# Fitting a nanobody to an MPN domain

A lone tyrosine marks this binding site, sitting on a strand among mostly aliphatic side chains and close to a charged loop. It belongs to our target, an MPN domain-containing protein from Sphingomonadales, for which we are redesigning a nanobody. All structures and binding effects here are computed, and none has been tested by experiment.

Target sequence: MIGSAFLTPLVEKLHTDALTREISATLFITPERRIVDTLVTEGEADMLILPLHRILARGIETGAHQIMLLHSHPSGDPRPSCQDVAATRRLCLHLRRRGLRLMDHIIVTRDHYFSFRANAML

Starting binder: QVQLVETGGGLVQAGGSLRLSCATSGFPFRLFTMGWYRQAPGKERELVASITGGGSTNYADSVKGRFTISRDNAKNTISLEMNSLKPDDTAVYYCNIGDLLGIGLQNWGQGTQVTVSS

Structure prediction before any mutation:
Amino acid sequence: MIGSAFLTPLVEKLHTDALTREISATLFITPERRIVDTLVTEGEADMLILPLHRILARGIETGAHQIMLLHSHPSGDPRPSCQDVAATRRLCLHLRRRGLRLMDHIIVTRDHYFSFRANAML
Amino acid sequence: QVQLVETGGGLVQAGGSLRLSCATSGFPFRLFTMGWYRQAPGKERELVASITGGGSTNYADSVKGRFTISRDNAKNTISLEMNSLKPDDTAVYYCNIGDLLGIGLQNWGQGTQVTVSS
């Protein structure tokens, strides 16, 4: 199900370059709603290969409580693959063990987005 | 570390012009809507203009036709060209990352003072 709650603002926020390559951005956000660090990866790889150790280490090092994951699908299909769902669930489990929280995982395309939280998949 | 640094403020007579600049670092700038905000003494901070990663703009009614927001994704900067300035435009101007799915991000910098004399 494609979530409508976040449709308009996120689509307008992405640059064309992010829509032509697979990009993952992990944002480390404090309870005061400040981004204190980011981790960006590019390439052909899907969300299957999340740099979990780097994400966890950065979450601890920054003292950020919350993480937001952004992920582009160059195909134009905002729906998560089975691999995206599995990787997201694994990330959530590891974050909870460390006192961190995944605020959301957003998959974006040129015209649409998919929010894991809005679709009750977190 | 996320940094947002505003420059270009100053004292100007009513009817004059100024151009503000915001240098950013520490986040994937081209993925984000960016905004200019202002805060006059004793008032709440308000959105003045915003620009999406794709270049779509939005303006507060009080500045439409007088202010122009722009971005340079290669330099990770945004700018605000302010024309036909009025004393009511006097404020500290800040740039910031725009709302992220209704989450108001609080990465405020020092701001730059704009003072418009009559």

Numbering runs sequentially along each chain, without an antibody scheme. Substitutions always belong to the binder, and each candidate is built from the best design so far and compared with it.

## 1. Positions 31 and 32

For this binder, changing L to F at position 31 and F to R at position 32 is predicted to hinder binding severely. In CDR1, L31 only grazes the target, while F32 rests against target L27 and I35. The candidate has no reliable pose, but a charged arginine is plausibly a poor match for that nonpolar surface.

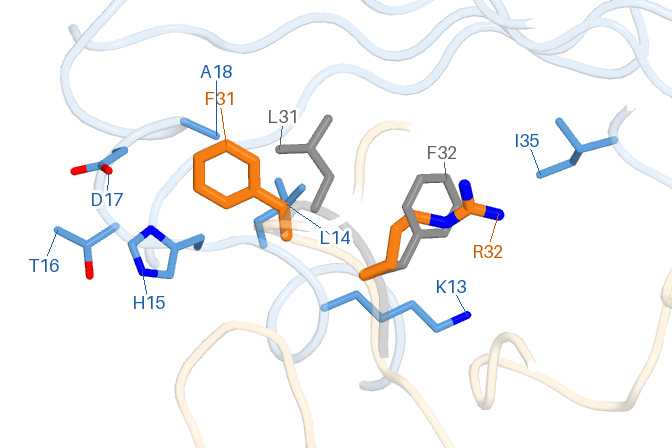
L to F at 31 and F to R at 32 on the earlier pose, with old side chains gray, new ones orange, and target residues, including H15, A18 and I35, blue. The close-ups each come from a single predicted structure, whose polar contacts are dashed; the text follows the consensus of the predictions, so the two can differ.

## 2. Positions 30 and 32

The variant with R to S at position 30 and F to G at position 32 is expected to be a much weaker binder. It gives up both the R30 salt bridge to target E42 and the F32 ring. Its placement is uncertain, and either loss could contribute.

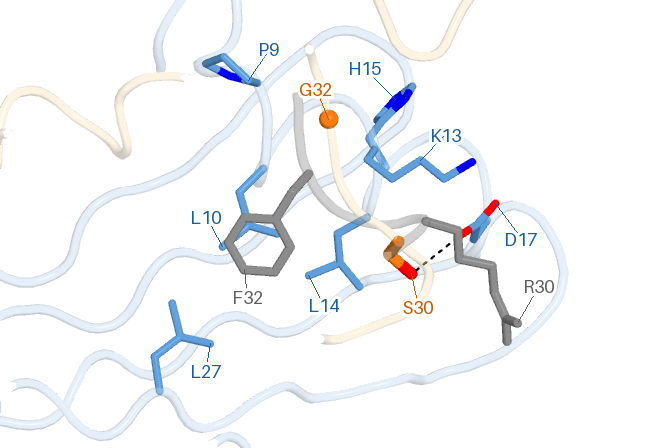
R to S at 30 and F to G at 32, with target K13, H15 and L27.

## 3. Positions 32 and 107

If the binder acquires F to G at position 32 and N to E at position 107, the modeled complex becomes far less stable. N107, in CDR3, lies against target R34 and I35 and hydrogen-bonds to the I35 backbone. Glutamate might seem to suit the nearby arginine, but with F32 also gone, no dependable pose emerges.

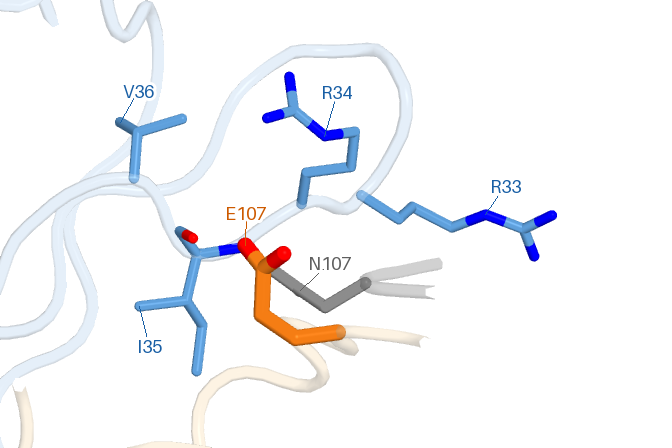
N to E at 107 on the earlier pose, beside target R33, R34 and I35.

## 4. Positions 32 and 103

Changing F to D at position 32 and I to P at position 103 is predicted to hinder binding greatly. The binder's I103 leans on target R33 and M103, and proline could distort CDR3 there. Again the pose is unresolved. Every replacement of F32 has fared badly, suggesting that its hydrophobic bulk matters, although none is tested alone.

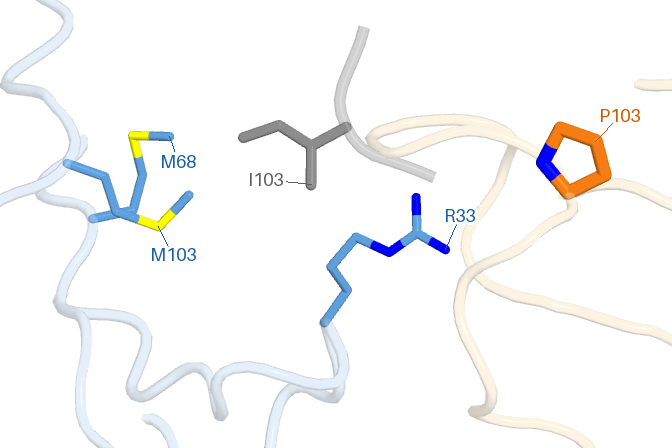
I to P at 103 on the earlier pose, near target R33, M68 and M103.

## 5. Positions 31 and 105

With L to F at position 31 and L to R at position 105, the candidate is a weaker binder in the prediction. F31 now reaches target I23, A25 and L70. However, R105 finds no lasting partner where leucine met target I35, and the pose shifts, costing binder Q106 its hold on target R33. Extra contact in one loop apparently cannot offset the disruption in another.

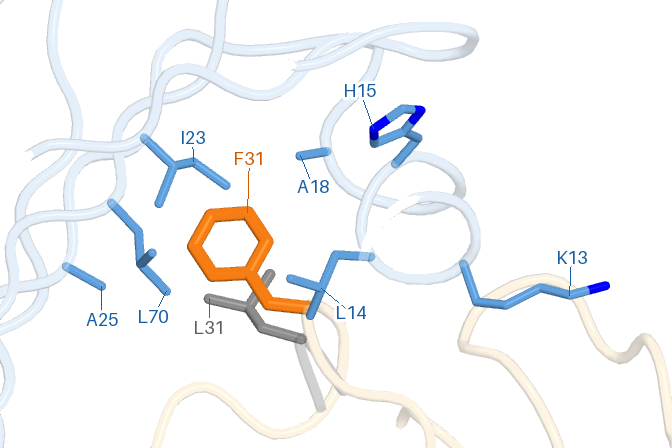
L to F at 31, among target I23, A25 and L70.

## 6. Positions 101 and 107

Given L to N at position 101 and N to I at position 107, the complex is expected to be much less stable. The first puts a polar group where leucine touched target I106; the second removes a side chain capable of hydrogen bonding beside target I35. Without a trustworthy pose, these explanations remain tentative.

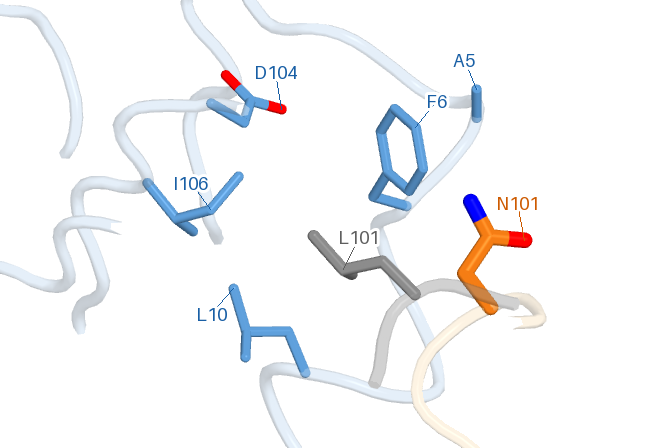
L to N at 101 on the earlier pose, near target F6, L10 and I106.

## 7. Positions 27 and 106

Changing F to Q at position 27 and Q to E at position 106 hinders predicted binding. F27 only brushes target T38, and Q106 bonds to target R33 through its backbone, as glutamate also could. The new pose is uncertain, and the old contacts do not explain the decline.

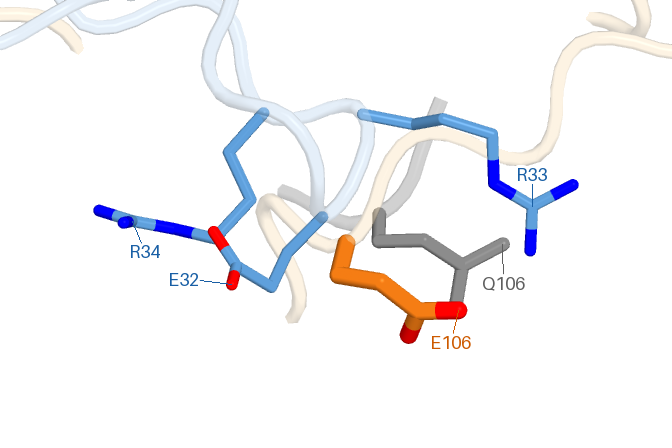
Q to E at 106 on the earlier pose, beside target E32, R33 and R34.

## 8. Positions 100 and 103

The variant with L to I at position 100 and I to Y at position 103 is predicted to be a stronger binder. I100 keeps leucine's contact with target M68. Y103 lies against target M68, M103 and D104, hydrogen-bonding to D104 and, through its backbone, to R33. A ring tipped with a hydroxyl seems well suited to methionines bordered by an acid. The pose also shifts, bringing binder L105 against target I29, R33 and M103. Both substitutions are carried forward.

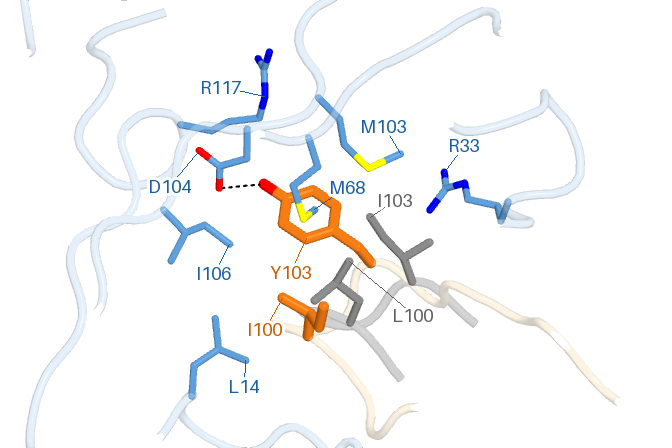
L to I at 100 and I to Y at 103, with target R33, M68, M103 and D104.

## 9. Positions 26 and 103

Once the binder takes G to L at position 26 and Y to N at position 103, the computed complex is far less stable. The G26 backbone hydrogen bond to target T38 disappears, as does binder P28's contact with that threonine. N103 hardly reaches target M103 and loses the bond to D104, suggesting that polarity without length is insufficient.

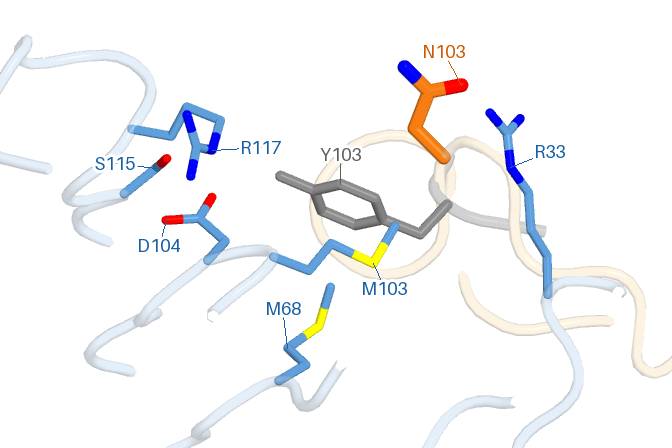
Y to N at 103, with target M68, M103 and D104.

## 10. Positions 30 and 102

Changing R to V at position 30 and G to I at position 102 is expected to hinder binding sharply. Both gain contacts, V30 with target A18 and I102 with target F6. Yet the binder shifts, and its L101 leaves target I106 and Y113, the lone tyrosine. Bulk in place of glycine may push CDR3 off its seat.

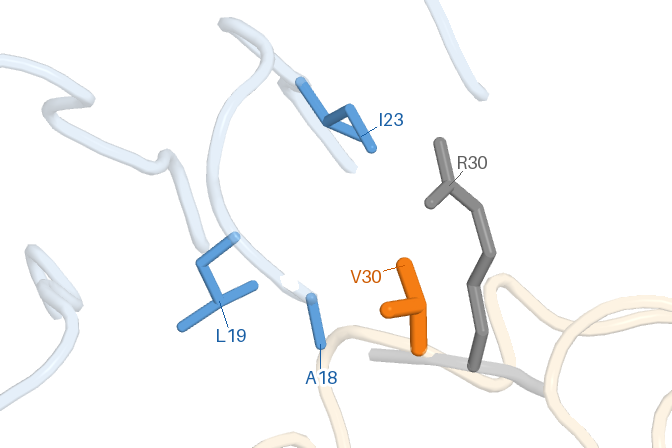
R to V at 30, near target A18, L19 and I23.

## 11. Positions 101 and 105

With L to P at position 101 and L to V at position 105, the candidate is modeled as a much weaker binder. P101 trades target I106 and Y113 for F6. V105 keeps target I35 but loses I29, R33, M68 and M103. Both replacements are nonpolar, so reach and shape probably matter as well.

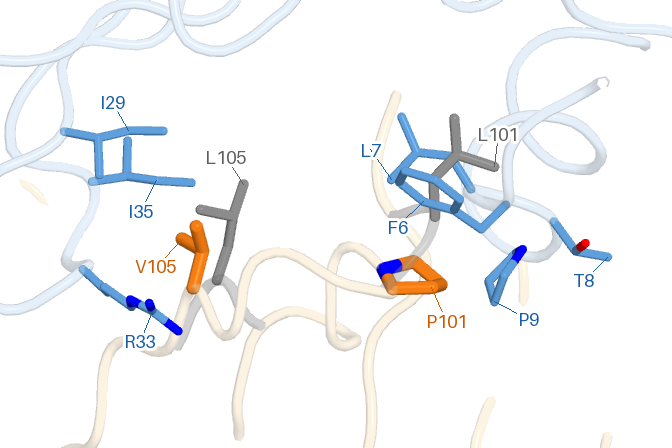
L to P at 101 and L to V at 105, with target F6, I29 and I35.

## 12. Positions 30 and 53

If the binder acquires R to G at position 30 and G to R at position 53, the complex is predicted to be more stable. R30 has already lost its salt bridge and merely skims target I23; glycine is similarly peripheral. In CDR2, G53 had no steady partner, whereas R53 stretches along target L19, V108 and Y113. It hydrogen-bonds to Y113 and to the backbone of target T109 and H112.

Arginine seems to fit because its long stem covers nonpolar surface while its tip donates hydrogen bonds. As the pose adjusts, binder I100 also meets target Y113. Both substitutions are kept.

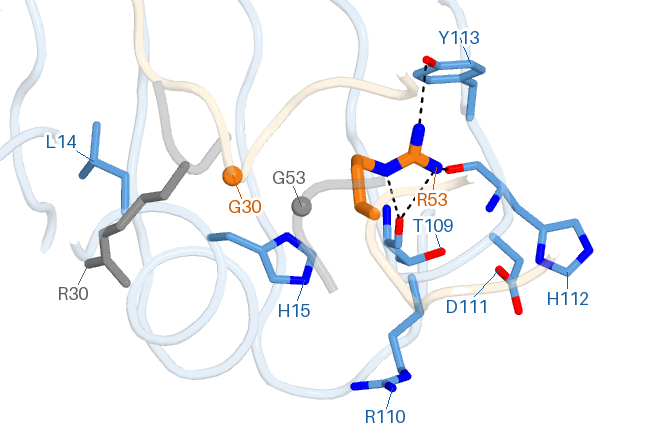
R to G at 30 and G to R at 53, with target H15, T109, H112 and Y113.

## 13. Positions 30 and 103

Changing G to S at position 30 and Y to L at position 103 is predicted to hinder binding. S30 makes little contact. L103 touches target R33 and M103, but cannot supply tyrosine's hydrogen bond to D104. Farther away, binder R53 loses its grip on target Y113, so the cost may extend beyond CDR3.

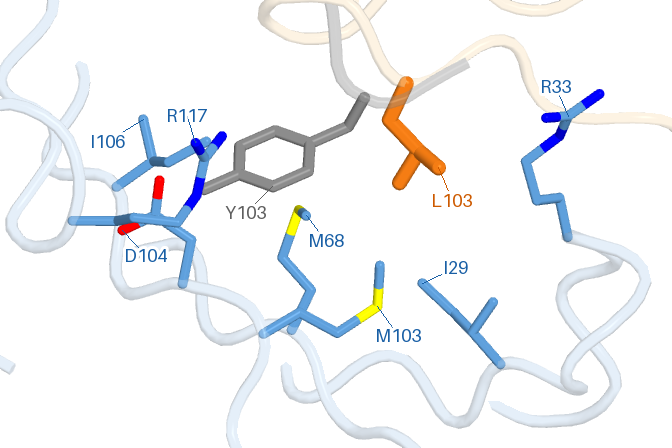
Y to L at 103, with target R33, M103 and D104.

## 14. Positions 101 and 103

The variant with L to F at position 101 and Y to G at position 103 is expected to be a weaker binder. F101 keeps target I106 and gains M68, but leaves Y113 and S115. G103 retains only a faint contact with target R33, and binder R53 again parts from target Y113. A ring at 101 apparently does not make up for the one removed.

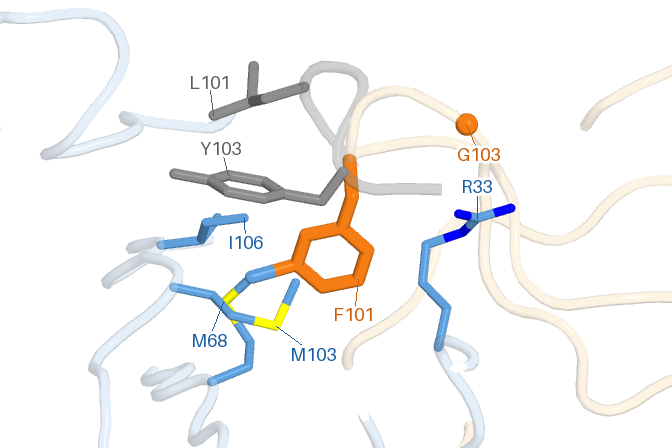
L to F at 101 and Y to G at 103 in the new pose, with target R33, M68 and I106.

## 15. Positions 104 and 105

Given G to Q at position 104 and L to F at position 105, the modeled complex is more stable. Q104, like glycine, only grazes target R33. F105 keeps leucine's contacts with target I29, I35 and M68 and exchanges R33 for L27, so its broader ring plausibly fills this hydrophobic patch better. The backbone of binder T33 also gains a hydrogen bond to target Y113. The pair joins the best design so far.

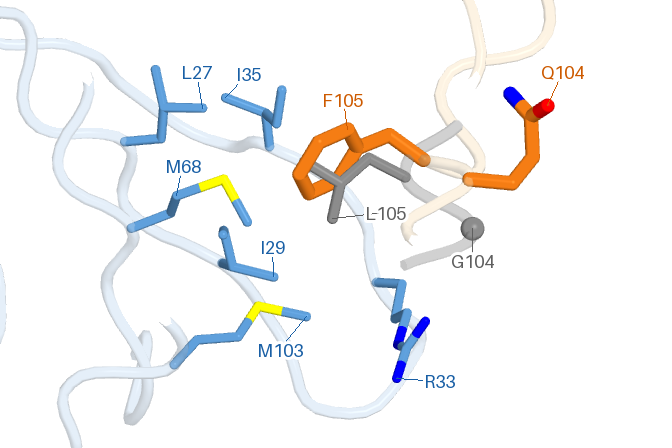
G to Q at 104 and L to F at 105, with target L27, I29, I35 and M68.

## 16. Positions 100 and 105

Changing I to A at position 100 and F to V at position 105 is predicted to hinder binding severely. A100 loses target I106 and Y113, while V105 scarcely reaches I35. The pose shifts, and binder R53 leaves target L19. Shrinking both side chains likely leaves too much nonpolar surface uncovered.

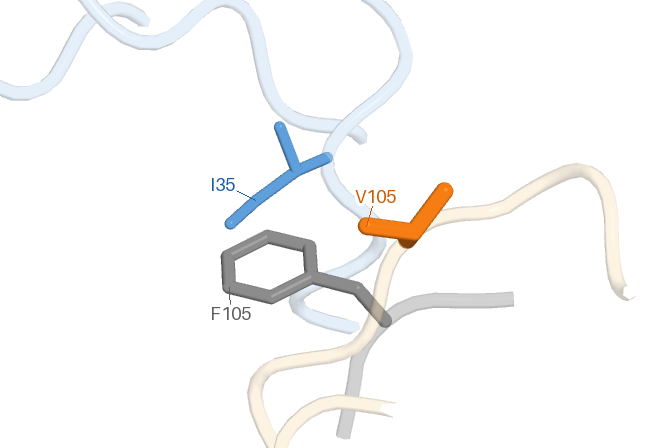
F to V at 105 in the new pose, beside target I35.

## What this target wants

Candidate 15 is the best overall, combining the substitutions from candidates 8, 12 and 15. It has a confidently modeled interface and is predicted to bind far better than the starting design.

Final binder: QVQLVETGGGLVQAGGSLRLSCATSGFPFGLFTMGWYRQAPGKERELVASITRGGSTNYADSVKGRFTISRDNAKNTISLEMNSLKPDDTAVYYCNIGDILGYQFQNWGQGTQVTVSS

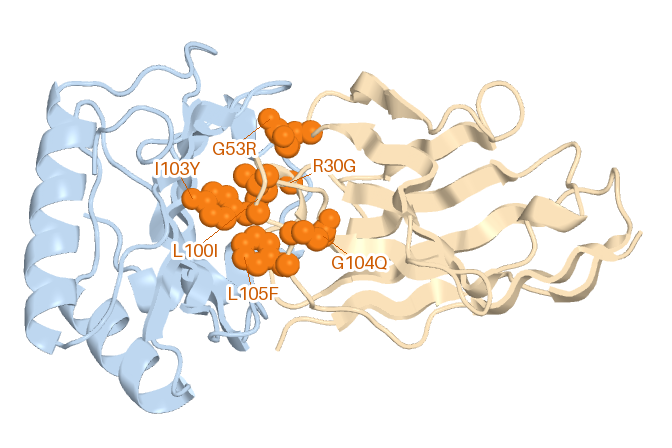
The final complex, with the target pale blue, the binder pale orange and changed side chains as orange spheres.

The predictions favor large hydrophobic side chains over the target's strands: binder F32 against L27 and L70, F105 against L27, I29, I35 and M68, and I100 and L101 around Y113. At the polar margins, they favor side chains that combine packing with hydrogen bonding: binder Y103 toward target D104, and R53 toward target Y113 and the T109–H112 loop. Binder Q106 and N107 add hydrogen bonds to the backbone of target R33–I35.

Because substitutions come in pairs, individual roles remain inferences. Still, the predictions argue against shrinking or charging binder positions 32 and 105, replacing Y103 with something smaller, putting proline into CDR3, or adding bulk at G26 and G102. They favor new contacts that leave these hydrophobic anchors seated.